# Designing a nanobody against a Chloroflexota nucleotidyltransferase domain-containing protein

The target is a nucleotidyltransferase domain-containing protein from Chloroflexota.

Target sequence: MMAQAVVSSTPQKDLQQAVQILKDAGCSAVYLFGSQAKGNAHDQSDIDLAIQGCPEGRFFHLVGQLYMELDTRIDLVDLDNQGDPFVRRLIASGELVPIV

Starting nanobody, numbered sequentially rather than by an antibody scheme: QVKLEESGGGLVQAGGSLRLSCAASGRTSSIIGMGWFRQTPGKERELVAAINWRSGSTHYADSVKGRFTISRDNAKSTVYLQMNSLKPEDTAVYYCAAITRRGSSEYWGPGTQVTVSS

The two are predicted to dock like this:
């Protein structure tokens, strides 16, 4: 819903850049969740992203890079950490939206 | 302007457990994430575990999944690493690291030695 619902939004531009950063780093999948995925985001909304296939050792650096390069607050969740109750609830909720 | 200090390292037998702590001081309100790295002589530091400060979501290296747990106490600006089922391969200096809101540099503690005997 993001590209069509957001006419002039800083979070949409930062979302596109965040996805590019994550794909360039080698993540195999990127998902959106939270307010951006539900289509009720505003200019001050966080961007909630979940990833699969983060290359070994890169997660901490990617979090730092996202915060350094973007204006919007980013929450990055590692879906491969399925021992985390938050991750299990997120997967079970059905709110993850694949993005390209 | 964040200072980090690790504690809880030591000598433990294989199969044992240790709990590391890392206390942050200074401009701790700017912290967005913390993590643990480890290093053996002659090798680069490797990420062990990380935690997002706001959401509490976690990330682990494949070699420690299921055995190590990172957690936080935001009121004390402290992160913990619970290390269970320790193996000799876990022997290393463990470093705490923090990323701040500006993201311009990572902050590092001086490290704590963990030694796992067979």
């Amino acid at each position: 819903m993001m590209a069509q619902a957001v006419v002039s939004s800083t979070p949409q531009k930062d979302l596109q850049q965040a996805v590019q950063i994550l794909k360039d780093a080698g993540c195999s999948a990127v998902y959106l969740f939270g307010s951006q995925a539900k289509g009720n985001a505003h200019d001050q909304s966080d961007i909630d992203l979940a990833i699969q296939g983060c290359p070994e050792g890169r997660f901490f650096h990617l979090v730092g890079q996202l915060y350094m390069e973007l204006d919007t607050r980013i929450d990055l969740v590692d879906l491969d950490n399925q021992g985390d109750p938050f991750v299990r609830r997120l997967i079970a909720s059905g709110e993850l939206v694949p993005i390209v | 302007q964040v200072k980090l200090e690790e504690s809880g390292g030591g000598l433990v037998q294989a199969g044992g457990s240790l709990r590391l702590s890392c206390a942050a001081s200074g401009r701790t309100s700017s912290i967005i994430g913390m993590g643990w790295f480890r290093q053996t002589p002659g090798k680069e530091r490797e990420l062990v575990a990380a935690i997002n400060w706001r959401s509490g979501s976690t990330h682990y290296a494949d070699s420690v999944k299921g055995r190590f747990t990172i957690s936080r106490d935001n009121a004390k600006s402290t992160v913990y690493l619970q290390m269970n089922s320790l193996k000799p391969e876990d022997t290393a200096v463990y470093y705490c690291a923090a990323i701040t809101r500006r993201g311009s540099s990572e902050y590092w503690g001086p490290g704590t030695q963990v030694t796992v005997s067979s």

All structures and effects here are computed predictions, unconfirmed by experiment.

## Step 1: p.Asn52Glu

The binder bearing p.Asn52Glu is predicted to stick to the target less well than the starting design, the first template. In CDR2, Asn52 hydrogen-bonds to target Asp75, whereas the glutamate variant has no reliable bound pose. A longer, negatively charged side chain probably fits poorly beside that aspartate. Asn52 stays.

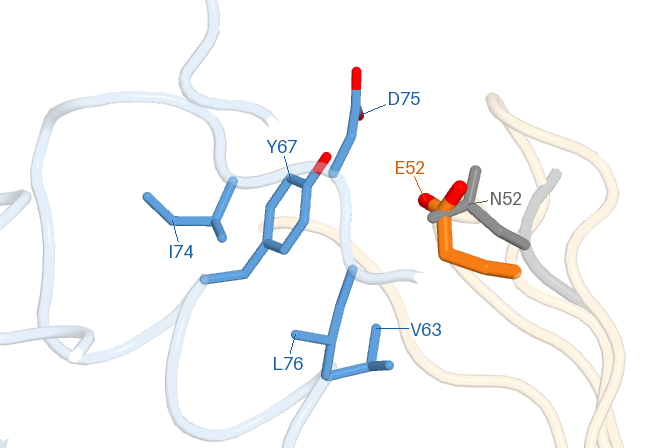
p.Asn52Glu, with the old side chain gray, the new one orange, and target residues including Ile74, Asp75 and Leu76 blue. In every panel, a dashed line is a polar contact in that particular model; only those that persist from model to model count as bonds in the text.

## Step 2: p.Gly35Glu

Introducing p.Gly35Glu into CDR1 lowers predicted affinity relative to the template. Gly35 just grazes target Phe60, and the variant cannot be placed with confidence. Glycine has no side chain, so there may be no room for one here. Gly35 is kept.

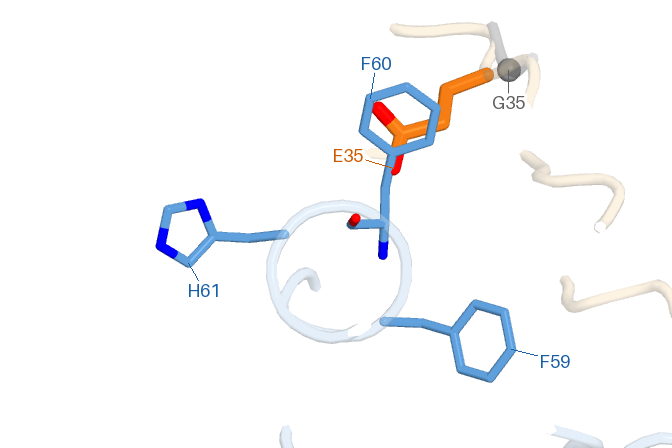
p.Gly35Glu overlaid on the template's pose, with target Phe59, Phe60 and His61.

## Step 3: p.Arg54His

Computed against the template, p.Arg54His is negative for binding. Arg54 in CDR2 forms salt bridges with target Asp46, Asp48 and Asp75, despite the like charge of target Arg73 nearby. The variant's pose is uncertain, but histidine, shorter and mostly uncharged, is presumably a poor partner for this acidic cluster. Arg54 stays.

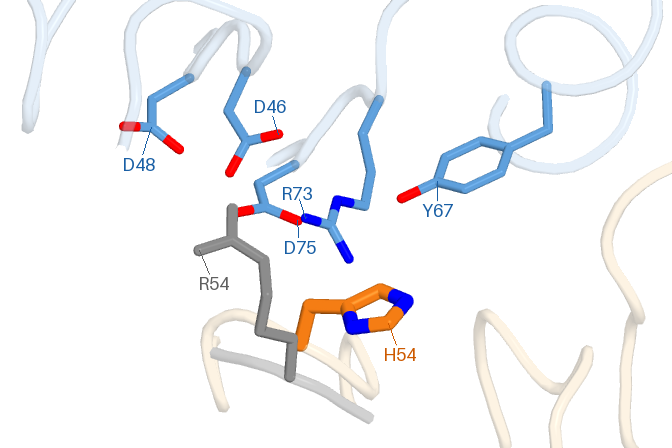
p.Arg54His with target Asp46, Asp48, Arg73 and Asp75.

## Step 4: p.Ser104Gly

Predicted binding after p.Ser104Gly is much stronger. Ser104 in CDR3 has no consistent target contact, while Gly104 brushes target Gly64, Tyr67 and Met68. Elsewhere, binder Ile99 gains packing against target Val63, and binder Ser55 loses its hydrogen bond to target Asp75. Glycine's small size and backbone freedom may let the loop settle closer to the target helix. This variant becomes the template.

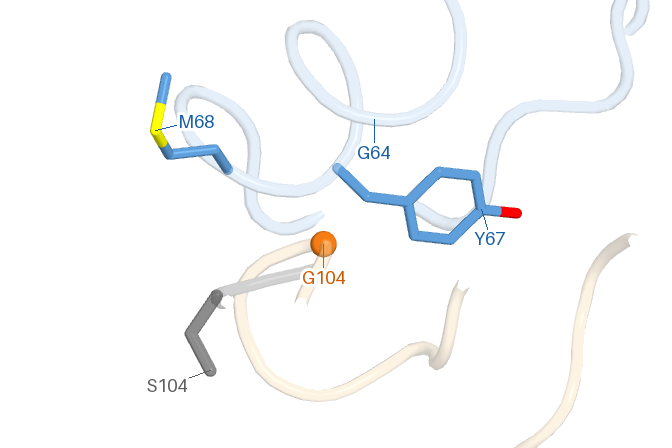
p.Ser104Gly with target Gly64, Tyr67 and Met68, the old binder overlaid on the new pose.

## Step 5: p.Asn52His

As far as modelled binding goes, p.Asn52His is detrimental. In this template, Asn52 only skims target Asp75 and Leu76. His52 packs against target Val63 and hydrogen-bonds to the backbone of target Ile74, while binder Ala50 reaches target Phe60. However, binder Thr58 loses its hydrogen bonds to target Asp84, and binder Ile99 parts from Val63. Accommodating the ring seems to disturb contacts elsewhere, and Asn52 is retained.

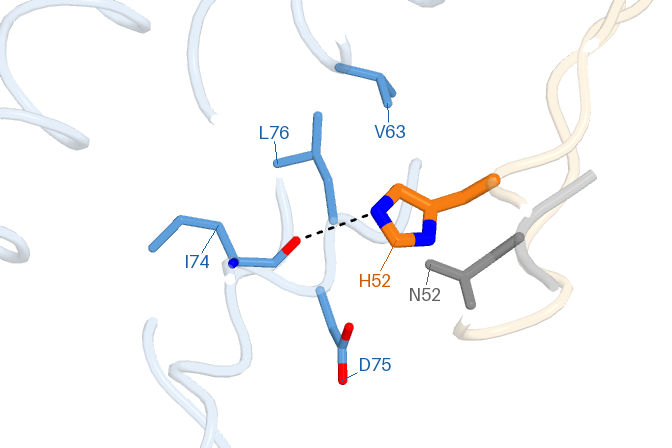
p.Asn52His with target Val63, Ile74, Asp75 and Leu76.

## Step 6: p.Ile99Leu

Should p.Ile99Leu be made, recognition of the target is expected to improve. Either side chain at this CDR3 position rests against target Phe60, Val63 and Gly64, so the contacts alone do not explain the gain. Leucine branches farther from the backbone and may fit this nonpolar helical face more comfortably. Leu99 joins the template.

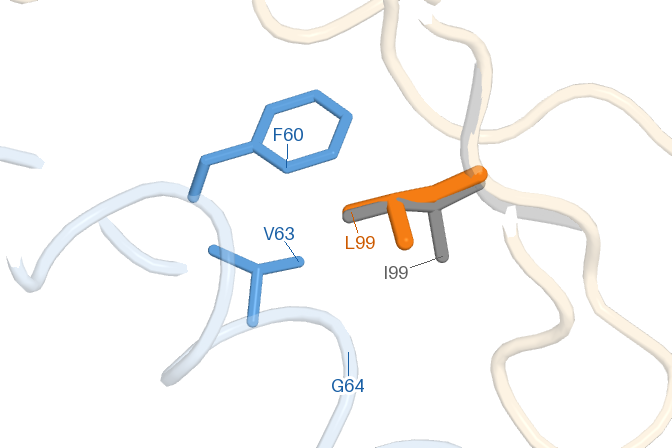
p.Ile99Leu with target Phe60, Val63 and Gly64.

## Step 7: p.Thr100Val

The binder bearing p.Thr100Val is predicted to stick about as well as the template. Neither threonine nor the similarly shaped valine makes lasting target contact from this CDR3 position. Neighboring Arg101 gains a hydrogen bond to the backbone of target Asp71, without evident benefit. Thr100 stays.

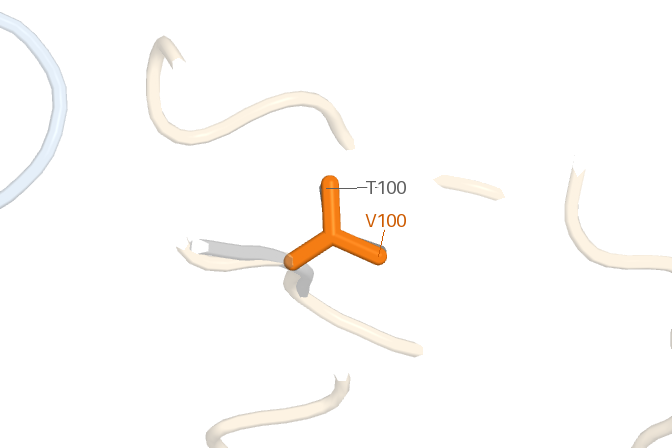
p.Thr100Val, with no target residue near enough to draw.

## Step 8: p.Gly35Tyr

Introducing p.Gly35Tyr sharply decreases predicted affinity. Gly35 lightly touches target Phe60, and the tyrosine variant yields no trustworthy pose. An acidic and an aromatic replacement both fare badly here, the bulkier one more so, which suggests a lack of space. The template keeps glycine.

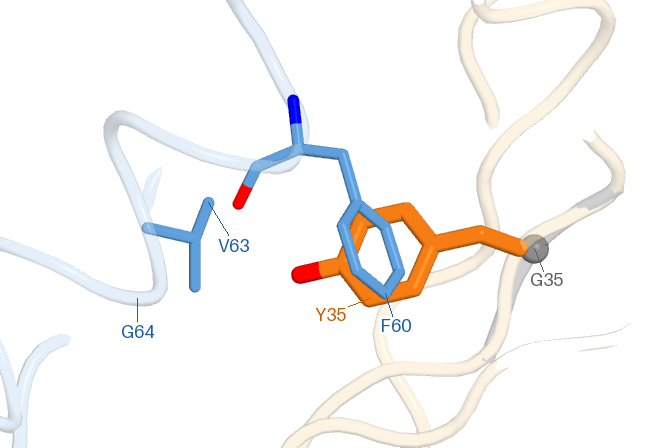
p.Gly35Tyr overlaid on the template's pose, with target Phe60, Val63 and Gly64.

## Step 9: p.Arg101Tyr

Computed against the template, p.Arg101Tyr is roughly flat for binding. Arg101 in CDR3 lies against target Tyr67, close to the positive charge of target Arg73. Tyr101 packs against both without that charge conflict, but binder Arg54 loses its salt bridge to target Asp48, and binder Ser57 leaves target Phe86. Gains and losses may cancel. Arg101 stays.

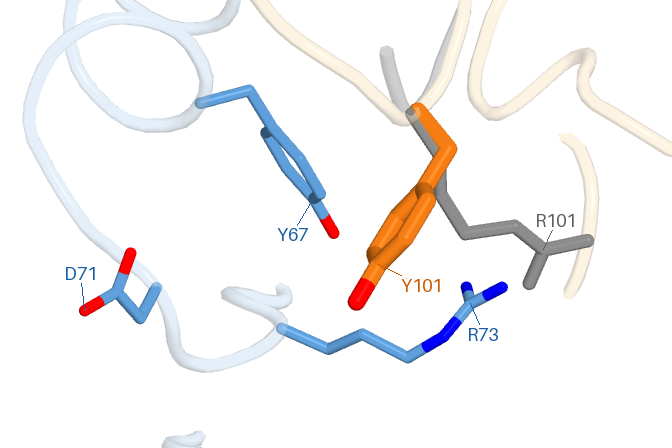
p.Arg101Tyr with target Tyr67, Asp71 and Arg73.

## Step 10: p.Ser55Ile

Modelled binding after p.Ser55Ile is stronger. Ser55 in CDR2 sits against target Phe86, and Ile55 keeps that contact while also packing against target Asp75. The serine no longer hydrogen-bonds to Asp75 in this template, so losing its hydroxyl probably costs little, and a larger nonpolar group can cover more of the aromatic ring. Ile55 is carried forward.

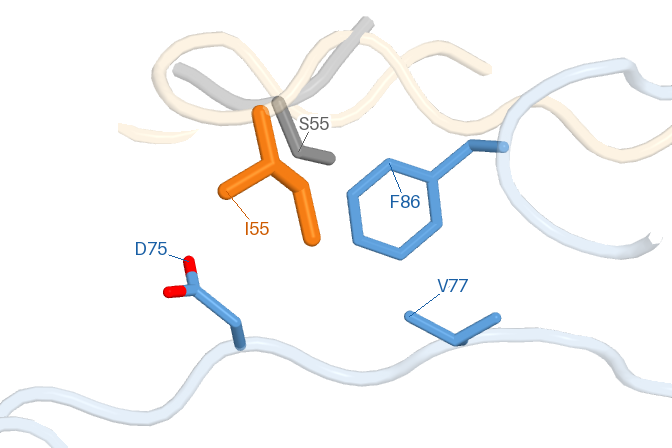
p.Ser55Ile with target Asp75, Val77 and Phe86.

## Step 11: p.Arg101Ser

As far as predicted binding goes, p.Arg101Ser is about neutral. Arg101 now packs against target Tyr67 and Arg73, whereas Ser101 keeps only Tyr67. Relief from charge repulsion may offset the lost packing or, given the similar result with tyrosine, this side chain may simply matter little. The template is unchanged.

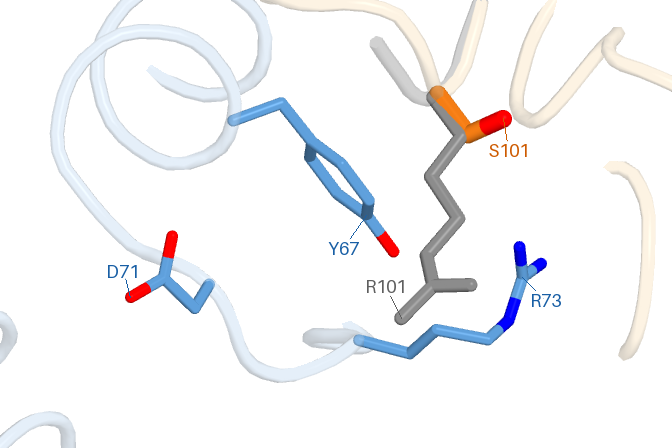
p.Arg101Ser with target Tyr67, Asp71 and Arg73.

## Step 12: p.His59Phe

Should p.His59Phe be made, recognition of the target is expected to deteriorate greatly. Binder His59, in CDR2, packs against target Phe59 and Asp78 and hydrogen-bonds to that aspartate. Phenylalanine preserves the packing but cannot make the bond, and binder Arg101 also loses its packing against target Arg73. The likely cost is a carboxylate left covered without its polar partner. His59 stays.

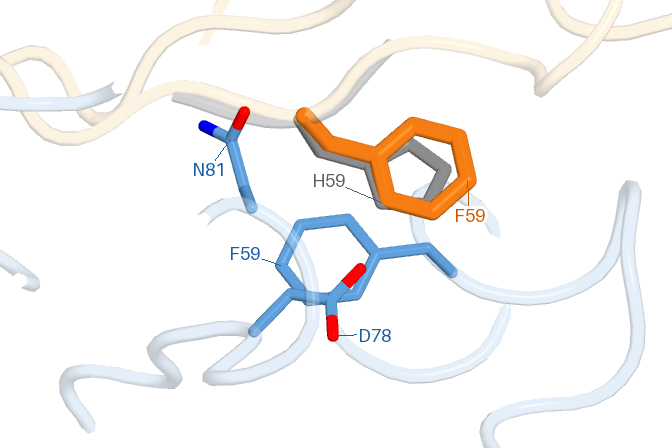
p.His59Phe with target Phe59, Asp78 and Asn81.

## Step 13: p.Met34Asp

The binder bearing p.Met34Asp is predicted to stick far worse than the template. Met34 in CDR1 has only marginal contact with target Phe60, and Asp34 has no consistent target contact. Target His61 also loses its packing with binder Phe37 and its hydrogen bond with binder Glu106. This methionine usually points into a nanobody's core, so a charge there may distort the binding face indirectly. Met34 is kept.

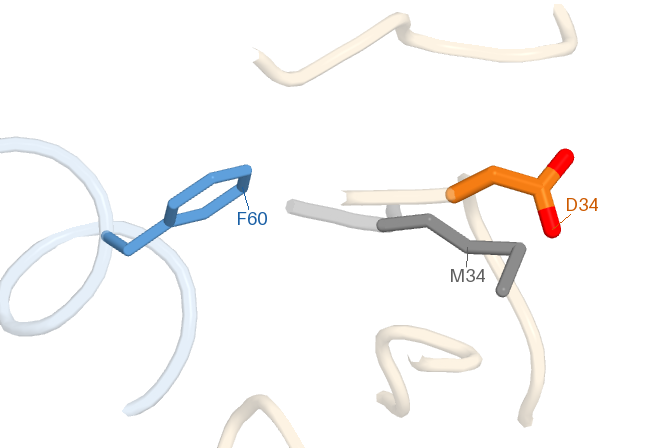
p.Met34Asp with target Phe60.

## Step 14: p.Ala97Pro

Introducing p.Ala97Pro leaves predicted affinity essentially unchanged. At the base of CDR3, both alanine and proline pack against target Phe60. The compact proline ring apparently fits without adding anything useful, and Ala97 stays.

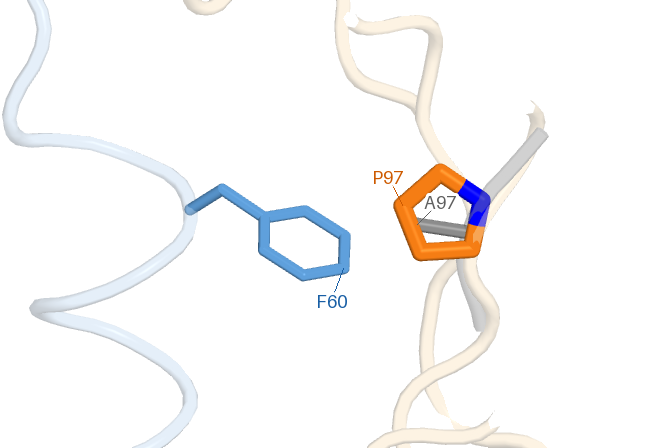
p.Ala97Pro with target Phe60.

## Step 15: p.Glu106Ser

Computed against the template, p.Glu106Ser comes out about level for binding. Glu106 in CDR3 leans on target Phe60 and hydrogen-bonds to target His61, while Ser106 holds neither contact. These interactions seem dispensable, perhaps because water can replace the polar one. The template keeps Glu106.

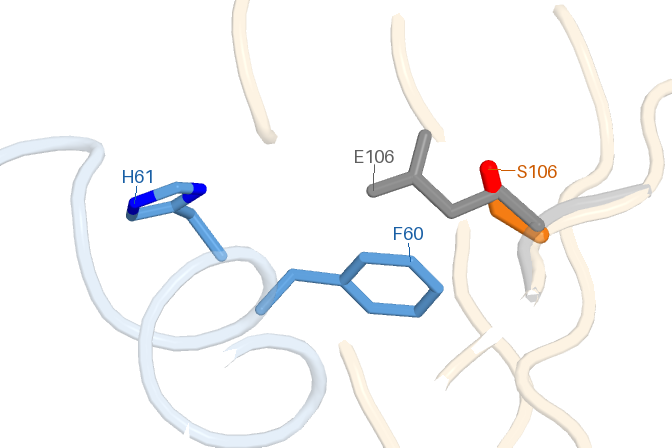
p.Glu106Ser with target Phe60 and His61.

## Step 16: p.Asn52Leu

Predicted binding after p.Asn52Leu is weaker. In the current template, Asn52 again hydrogen-bonds to target Asp75, and Leu52 trades this for packing against target Phe59, Val63 and Leu76. Binder Ala50 and Arg54 gain packing against target Phe59 and Asp46, respectively. Binder Ser57 swaps its contact with target Phe86 for a hydrogen bond to the Leu76 backbone, and binder Asp62 loses its backbone hydrogen bond to target Glu56. Taken with glutamate and histidine, this suggests that the site suits a compact, neutral, polar residue. Asn52 stays.

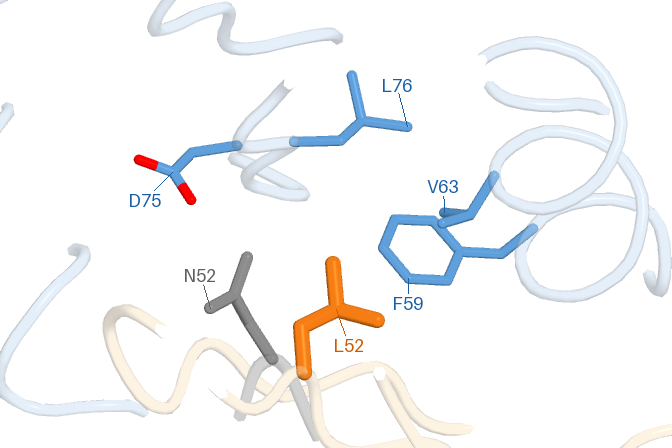
p.Asn52Leu with target Phe59, Val63, Asp75 and Leu76.

## Step 17: p.Ala97Ser

As far as computed binding goes, p.Ala97Ser is essentially neutral. Serine rests against target Phe60 just as alanine does. Together with proline, it suggests that various small residues are acceptable here. Ala97 remains in the template.

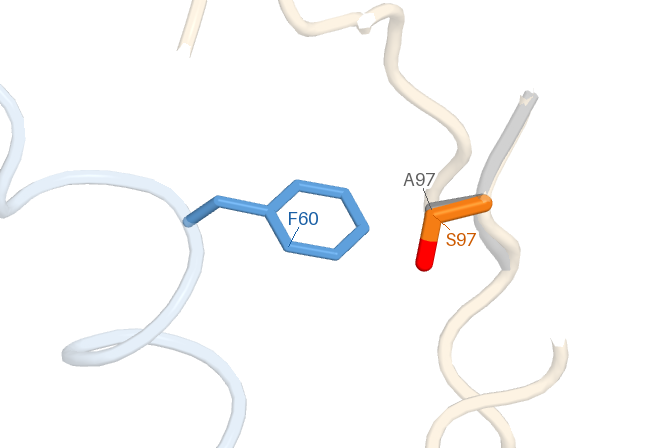
p.Ala97Ser with target Phe60.

## The best design and what the target wants

The best design carries p.Ser55Ile + p.Ile99Leu + p.Ser104Gly. It is predicted to bind far better than the starting nanobody, with a confidently modelled interface.

Final sequence: QVKLEESGGGLVQAGGSLRLSCAASGRTSSIIGMGWFRQTPGKERELVAAINWRIGSTHYADSVKGRFTISRDNAKSTVYLQMNSLKPEDTAVYYCAALTRRGGSEYWGPGTQVTVSS

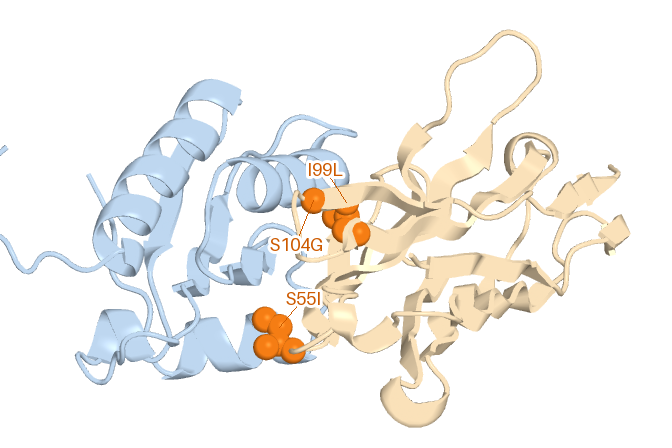
The whole final complex, with the target pale blue, the binder pale orange and the side chains that differ from the start as orange spheres.

Along the target helix bearing Phe60, Val63, Gly64 and Tyr67, the predictions favor close, largely nonpolar packing. Binder Phe37, Leu47, Ala97 and Leu99 gather around Phe60, and Ile32 meets Tyr67. Leucine is preferred to isoleucine at binder position 99, and glycine to the alternatives tried at 35 and 104.

Facing the target's aspartates, the predictions favor specific polar partners in CDR2: a compact amide at 52 for Asp75, a long cation at 54 for Asp46, Asp48 and Asp75, and a hydrogen-bonding ring at 59 for Asp78. Binder position 55, beside target Phe86, does better with nonpolar isoleucine than with serine. Binder Thr58 hydrogen-bonds to target Asn81 and Asp84, though no step tests it directly.

Binder positions 97, 100, 101 and 106 tolerate the replacements tried, without gain. The predictions argue against bulk at 35, a negative charge at 34, and giving up the polar interactions at 52, 54 or 59, even where packing is preserved or extended.